Nanobody variants against a bacterial RelE/ParE family toxin

The starting design is a nanobody (VHH) modelled against a RelE/ParE family toxin from a bacterial type II toxin-antitoxin system. Its CDR1 and CDR2 lie mainly against the toxin's helices, while CDR3 meets the N-terminal strand. All structures and outcomes here are model predictions, and none comes from an experiment.

Target: MRIEIAPEAGSDLDEAFYFYEKQAPGLGRYFLNCLFADIDKLKRFAGIHAREQDIHRSLSDKFPFAIYYDIRNDLVTVLAVVDRRRDPDWIKQRLSH

Starting design: EVQLVESGGGVVQPGRSLRLSCAASGYIVQVYSMHWVRQAPGKGLEWIGNIGFQGDTNYNPSLKSLVTISRDDSTNTLYLQMNSLRAEDTAIYYCARGRGQGSDSSDLSLLDSWGKGTLVTVSS

Predicted complex (target, then binder):
């Protein structure tokens, strides 16, 4: 399985990095390391996670984040990385694209 | 604001090696595919290669023996190592950010942020 990160999900990770880094030096890097480890697991475990709106959903191990992804052929595309505590309507709107 | 600043260019003798740096700010370099592109005098843009979030690299087949791309995530910096330089390697070298990871690696129209370039002159 190959993994791609869509531009919007890249932006999600960038925003979350600066959010956590602002709280404490090094926390943003720790967040990214954890999230990339979670994303890397999709090489083996893609397709076993719960789905929302025909998109697969994986939960981060260390952070209150959900990773939304699509599978096509041998390619996993990470579509969004969102804080699970955000307004459900915001999450639905983001995923409808 | 996304900014890419290349450095390390200059005049170098044929057969020598040179390492270029690209300092990225305003975003995390690991999150995107990062690319090197060059433009020789009077010629069009030539894609050199890229590096993805897992450290996987892809190279222009015509340049594969000359170049190595690497990244230091702790300093948010991209590198281009060039060996056995020739006069035809004289060019302005740019780093650029791709739209996400791993897709359309050689299509330059898909690069959304560019540095201003650093000049490498290989004296014959």

Numbering is sequential along each chain, and residues belong to the binder unless marked as the target's. In CDR1, I28 rests on target F17 and L32, and V31 on target G10 and L13. Y32 and the I28 backbone hydrogen-bond to target D14, while Q30 engages target R29 and F36. In CDR2, F53 covers target I3, I5 and F36, and Q54 hydrogen-bonds to target D40. The backbone of framework D73 bonds to target R29, and that of Q101 in CDR3 pairs with target I5. Each mutant is compared with the template, the best design so far.

1. V31L/F53K changes the valine on target G10 and L13 and the phenylalanine on target I3, I5 and F36. The mutant underperforms in silico and cannot be placed reliably. Lysine probably suits this hydrophobic patch poorly, though the larger leucine may contribute.

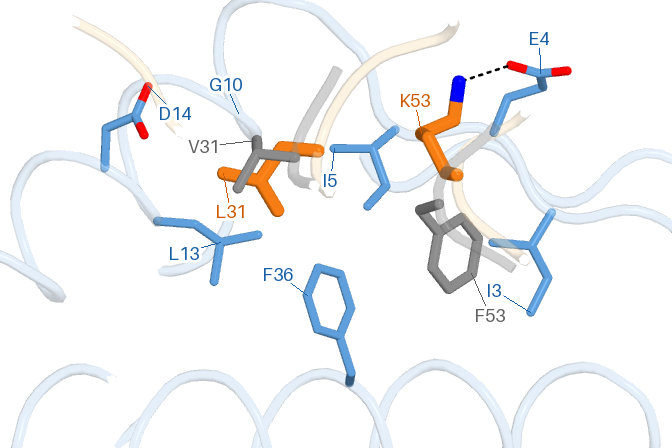
V31L/F53K near target I3, I5, G10, L13 and F36, with old side chains gray, new ones orange and target residues blue. Only one of the repeated predictions is pictured each time, with dashes for its possible hydrogen bonds; the description keeps to bonds found in a majority of the models.

2. G26R/Y32E alters a CDR1 glycine that grazes target Y18 and the tyrosine bonded to target D14. Predicted binding is reduced, and the pose is uncertain. Repulsion between glutamate and the target's aspartate is plausible, but the arginine's effect cannot be separated.

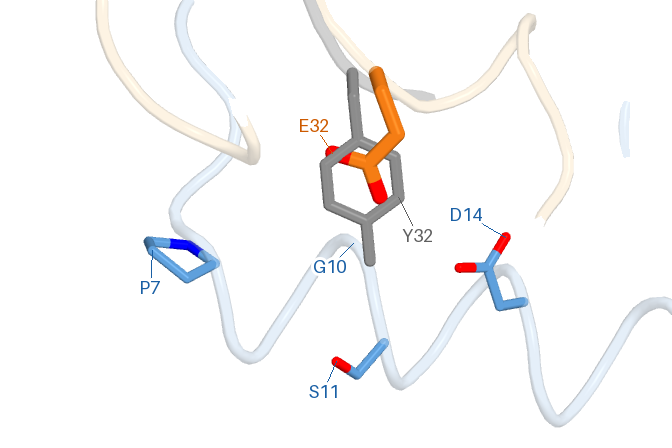
Y32E with target P7, G10, S11 and D14.

3. Y27F removes the hydroxyl from a CDR1 ring in faint contact with target D14 and Y18. Predicted binding is essentially unchanged, and the template keeps tyrosine. Phenylalanine makes the same marginal contacts, suggesting that the hydroxyl adds little.

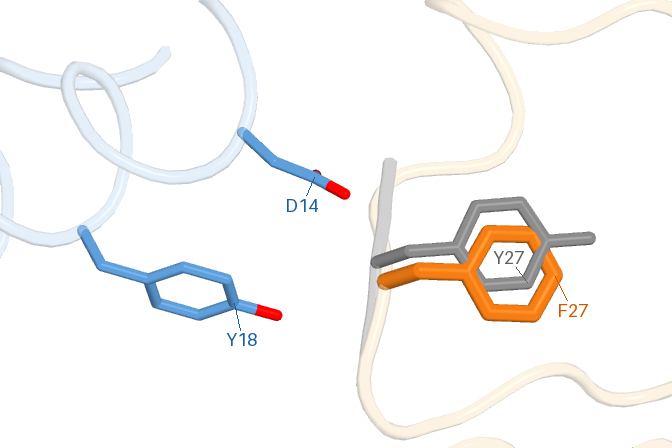
Y27F beside target D14 and Y18.

4. V31F/Q101K replaces the valine against target G10 and L13 and the glutamine paired with target I5. This mutant ranks lower, with no dependable pose. The ring may crowd the helix, or the positive charge may be unwelcome beside the strand.

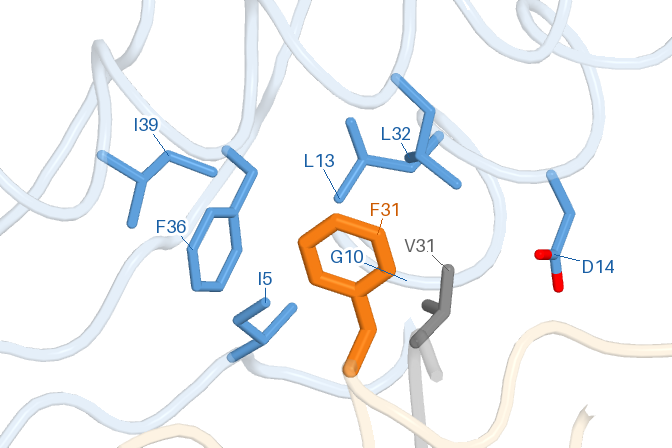
V31F among target G10, L13, D14, L32 and F36.

5. I28L/G100S changes the isoleucine that engages target D14, F17 and L32, plus a CDR3 glycine brushing target I5. The pair is predicted to diminish binding. No clear pose emerges to show whether altered branching or lost glycine flexibility is responsible.

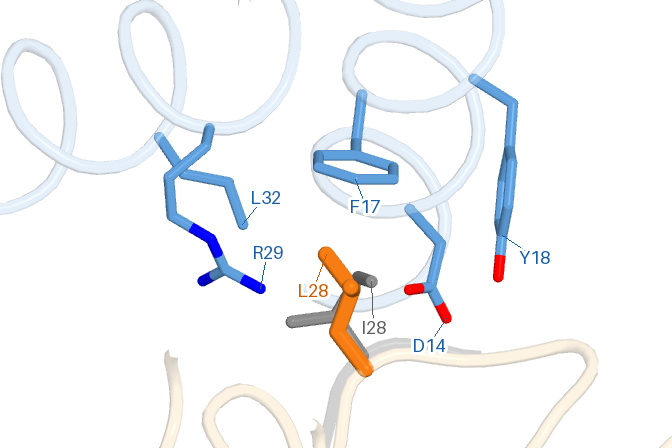
I28L with target D14, F17, Y18, R29 and L32.

6. G102I adds a branched side chain where CDR3 only skims target E4. It outperforms the starting design in silico and becomes the template. I102 still makes little contact with target E4, although I28 now reaches target Y18. The local contacts do not explain the gain, which might reflect a less flexible loop.

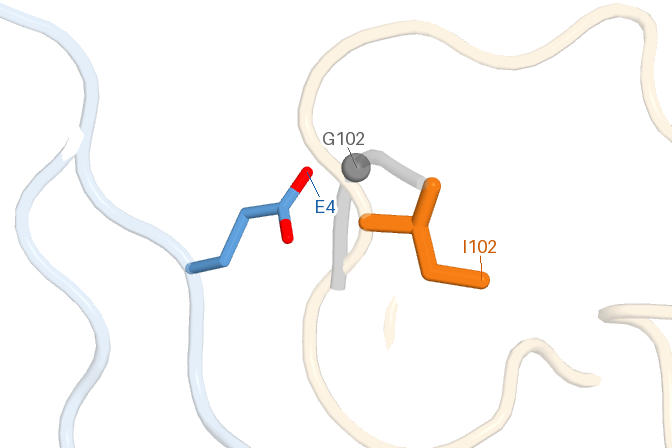
G102I beside target E4.

7. Q101K alone replaces the glutamine that lies against target E4 and I5 and pairs with the latter's backbone. The change is predicted to be severely damaging, and no reliable pose remains. Lysine could make the same backbone bond, so its charge or length is the likely problem.

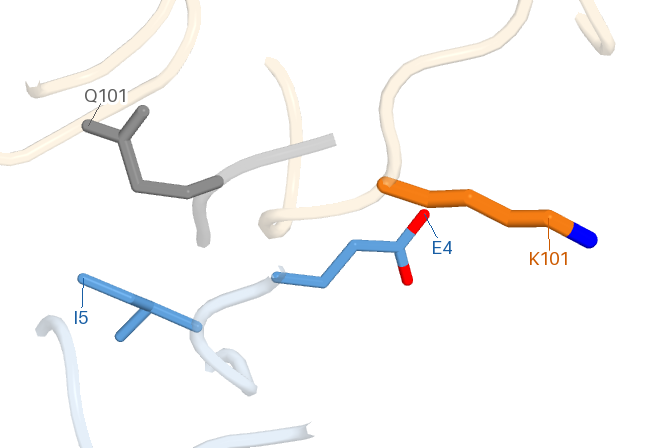
Q101K laid onto the template's pose, with target E4 and I5.

8. I28L/V31I alters the isoleucine bonded to target D14 and resting on target F17 and Y18, and the valine on target G10, L13 and L32. Predicted binding is improved, and both changes carry forward. The pose shifts, placing L28 against target D14, F17 and Y18, and I31 against target L13, D14 and F36. F53 gains target L32 and N33, Q30 leaves target F36, and R99 takes over from Q101 in pairing with target I5. The larger I31 may fill the space between the helices better, but neither change is isolated.

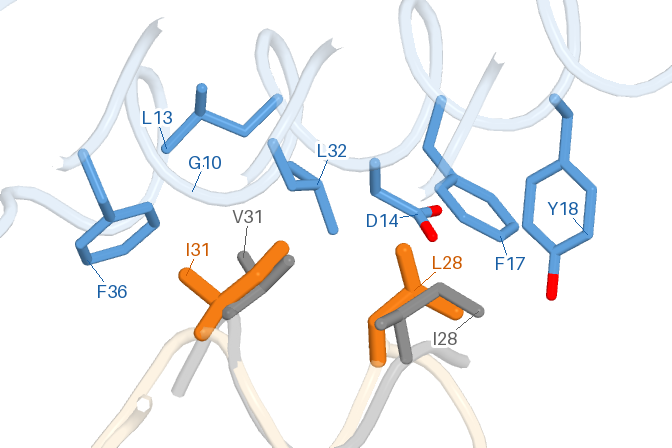
I28L/V31I among target G10, L13, D14, F17, Y18, L32 and F36.

9. L28I/F53M changes the leucine on target D14, F17 and Y18 and the ring on target L32, N33 and F36. The mutant ranks lower than the template. I28 recovers its backbone bond to target D14, but M53 keeps only target F36, where Q30 also replaces Q101. Losing the broad aromatic surface is a plausible cause.

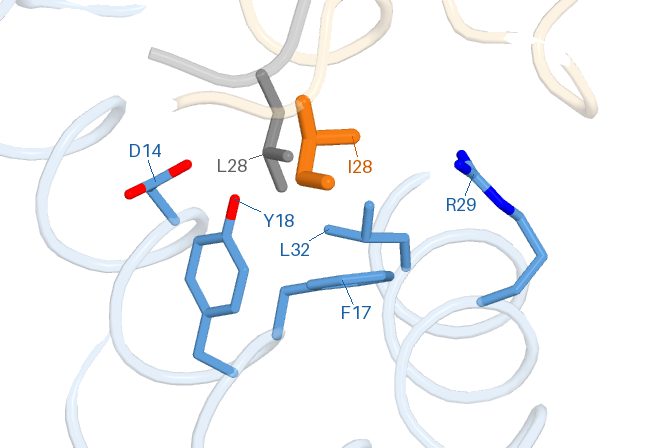
L28I with target D14, F17, Y18, R29 and L32.

10. R99P/G100L replaces the CDR3 arginine that touches target E4 and pairs with target I5, and the glycine lightly contacting target I3, E4 and I5. Predicted binding is greatly reduced, leaving no trustworthy pose. Proline lacks the amide hydrogen used in strand pairing, and leucine may crowd the strand, so either could disrupt this edge.

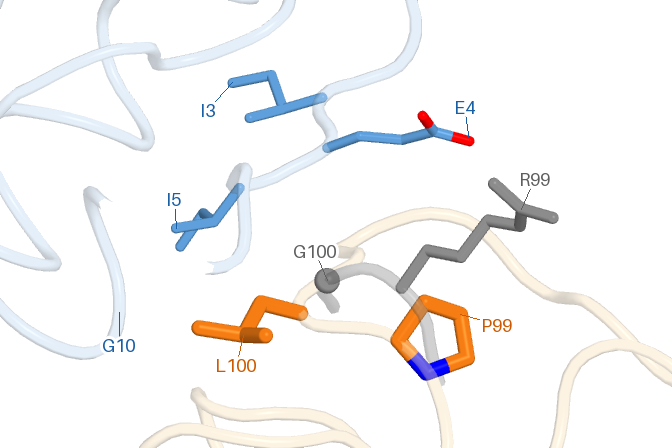
R99P/G100L near target I3, E4, I5 and G10.

11. L28D/I31T changes the aliphatic residues that together cover target L13, D14, F17, Y18 and F36. The mutant ranks far lower and has no settled placement. Making both more polar probably weakens hydrophobic packing, and aspartate may also repel target D14.

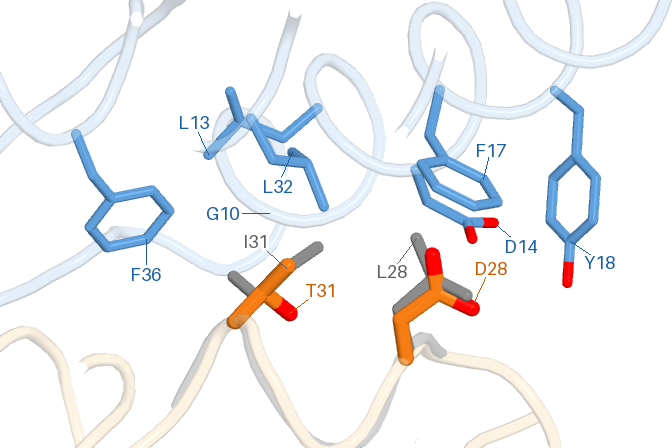
L28D/I31T laid onto the template's pose, with target L13, D14, F17, Y18 and F36.

12. R99E/Q101Y alters the residues whose backbones pair with target I5 and I3, and which lean on target E4 and F36, respectively. It underperforms heavily in silico, without a credible pose. Glutamate may repel target E4, while tyrosine may be too bulky beside the strand.

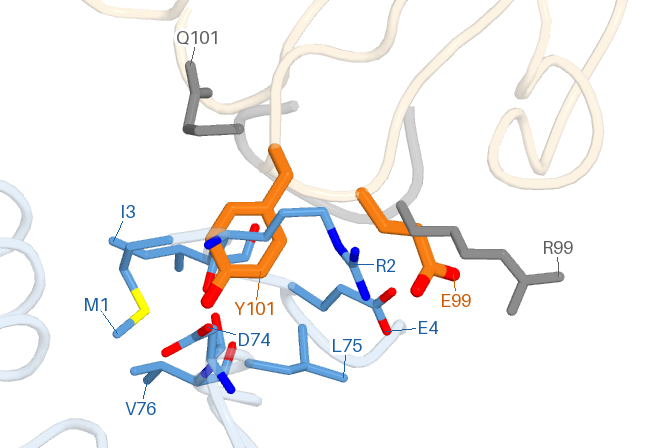
R99E/Q101Y laid onto the template's pose, near target R2, I3, E4 and D74 to V76.

13. L110Q replaces a CDR3 leucine at the fringe of target R2 and E4. The change is predicted to be damaging. Q110 holds no lasting contact, F53 loses target L32 and N33, and Q30 replaces Q101 on target F36. These distant effects suggest that leucine helps support the loop's shape.

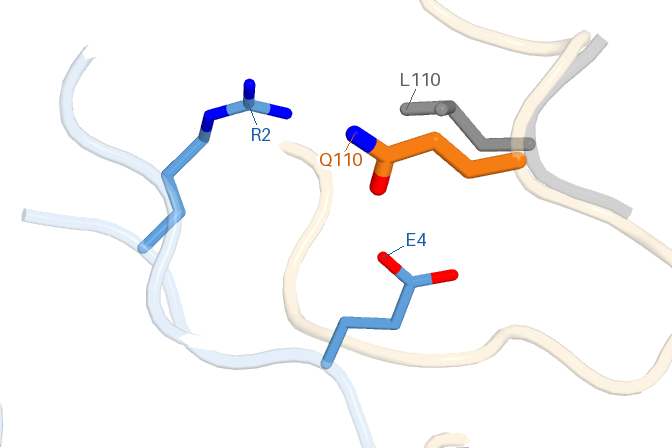
L110Q with target R2 and E4.

14. G52N/Q101S changes a CDR2 glycine without stable target contact and the glutamine that pairs with target I3 and touches target F36. The combination is predicted to boost binding and becomes the template. In a shifted pose, S101 rests on target I5 and takes over its backbone pairing from R99. F53 trades target L32 and N33 for target I3, I31 gains target G10, and Q30 returns to target F36. A small serine may fit the strand more easily, although N52, still without steady contact, could act indirectly.

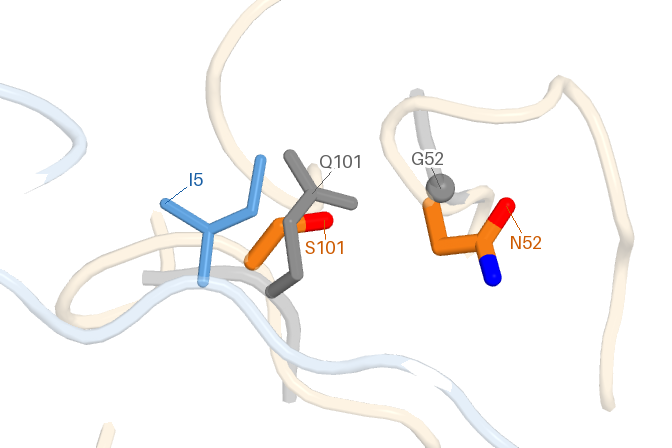
G52N/Q101S with target I5, the previous binder laid onto the new pose.

15. L28I/Y32F alters the leucine now on target F17 and the tyrosine now on target G10. The mutant ranks higher, and both changes are kept. I28 bonds through its backbone to target D14 and covers target F17 and Y18, while F32 stays on target G10 and R99 gains target P7. CDR1 may sit better on the helix, though the credit cannot be divided.

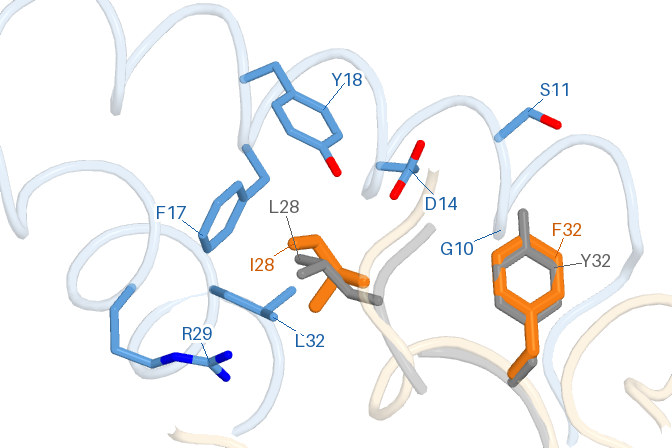
L28I/Y32F among target G10, S11, D14, F17 and Y18.

16. Y27D/I28M replaces the tyrosine grazing target D14 and Y18 and the isoleucine engaging target D14, F17 and Y18. Predicted binding is sharply reduced. D27 touches target F17, but M28 makes no persistent contact. Loss of the isoleucine's packing and backbone bond may explain this, perhaps compounded by negative charge near target D14.

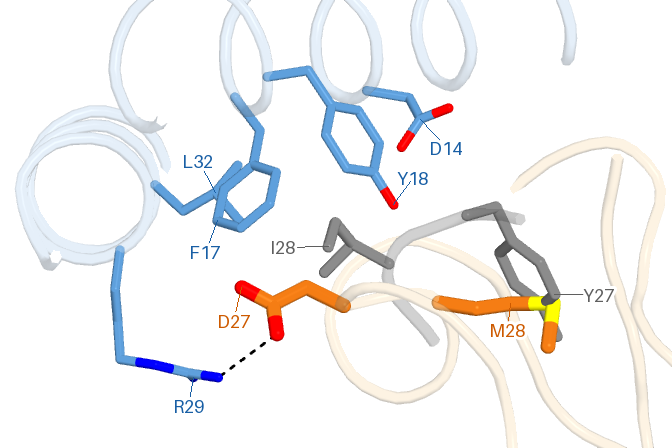
Y27D/I28M with target D14, F17, Y18, R29 and L32.

17. I31R/S101Y changes the isoleucine nestled among target G10, L13, D14 and L32 and the serine paired with target I5. The mutant ranks much lower, and its pose is unresolved. Arginine would bring a long, charged side chain into a largely nonpolar site, and tyrosine may obstruct strand pairing.

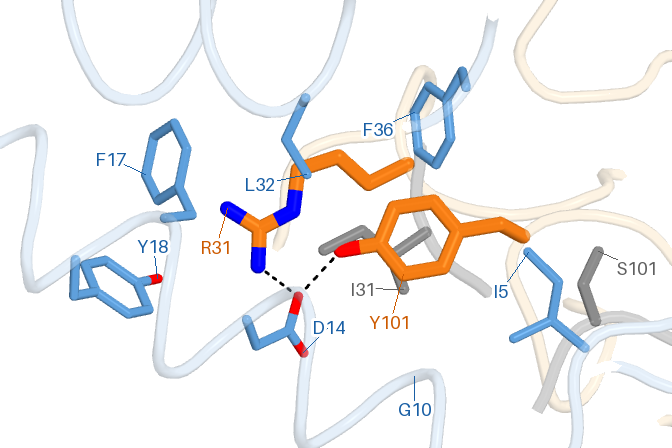
I31R/S101Y near target I5, G10, D14, L32 and F36.

The best design overall is mutant 15, which carries V31I/Y32F/G52N/Q101S/G102I relative to the start. It far outperforms the starting design in silico, and its interface is predicted with confidence.

Final design: EVQLVESGGGVVQPGRSLRLSCAASGYIVQIFSMHWVRQAPGKGLEWIGNINFQGDTNYNPSLKSLVTISRDDSTNTLYLQMNSLRAEDTAIYYCARGRGSISDSSDLSLLDSWGKGTLVTVSS

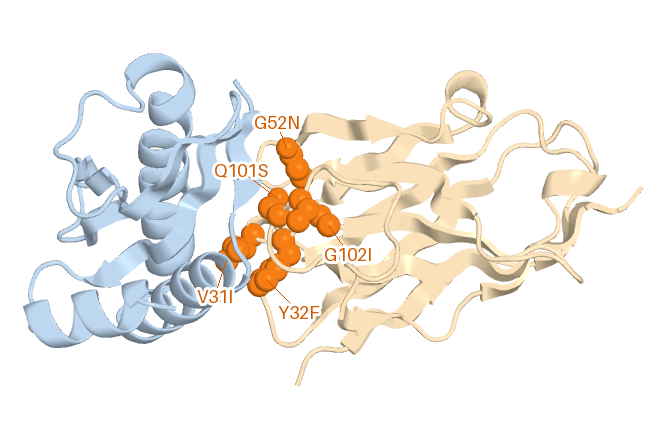
The final complex, with the target pale blue, the binder pale orange and side chains that differ from the start as orange spheres.

Against this target, the predictions favor hydrophobic packing on the helices together with backbone pairing along the N-terminal strand. Position 28 suits isoleucine or, in some backgrounds, leucine against target F17 and Y18. Position 31 suits a compact aliphatic residue near target L13, and position 32 an aromatic ring by target G10. Phenylalanine is favored at 53, where it finally covers target I3, I5, F36 and I39. Around this core, the final model has hydrogen bonds from Q30 to target R29, Q54 to target D40, and S103 to target R2 and E4.

In CDR3, the predictions favor a small, neutral residue such as serine at 101 beside target I5, with I102 and L110 retained despite their sparse contacts. They argue directly against lysine at 101 and glutamine at 110. On the less specific evidence of paired changes, they also disfavor charge at 28, 31 or 53, acidic residues near target D14 or E4, aromatic bulk at 31 or 101, and proline or added bulk at 99 and 100.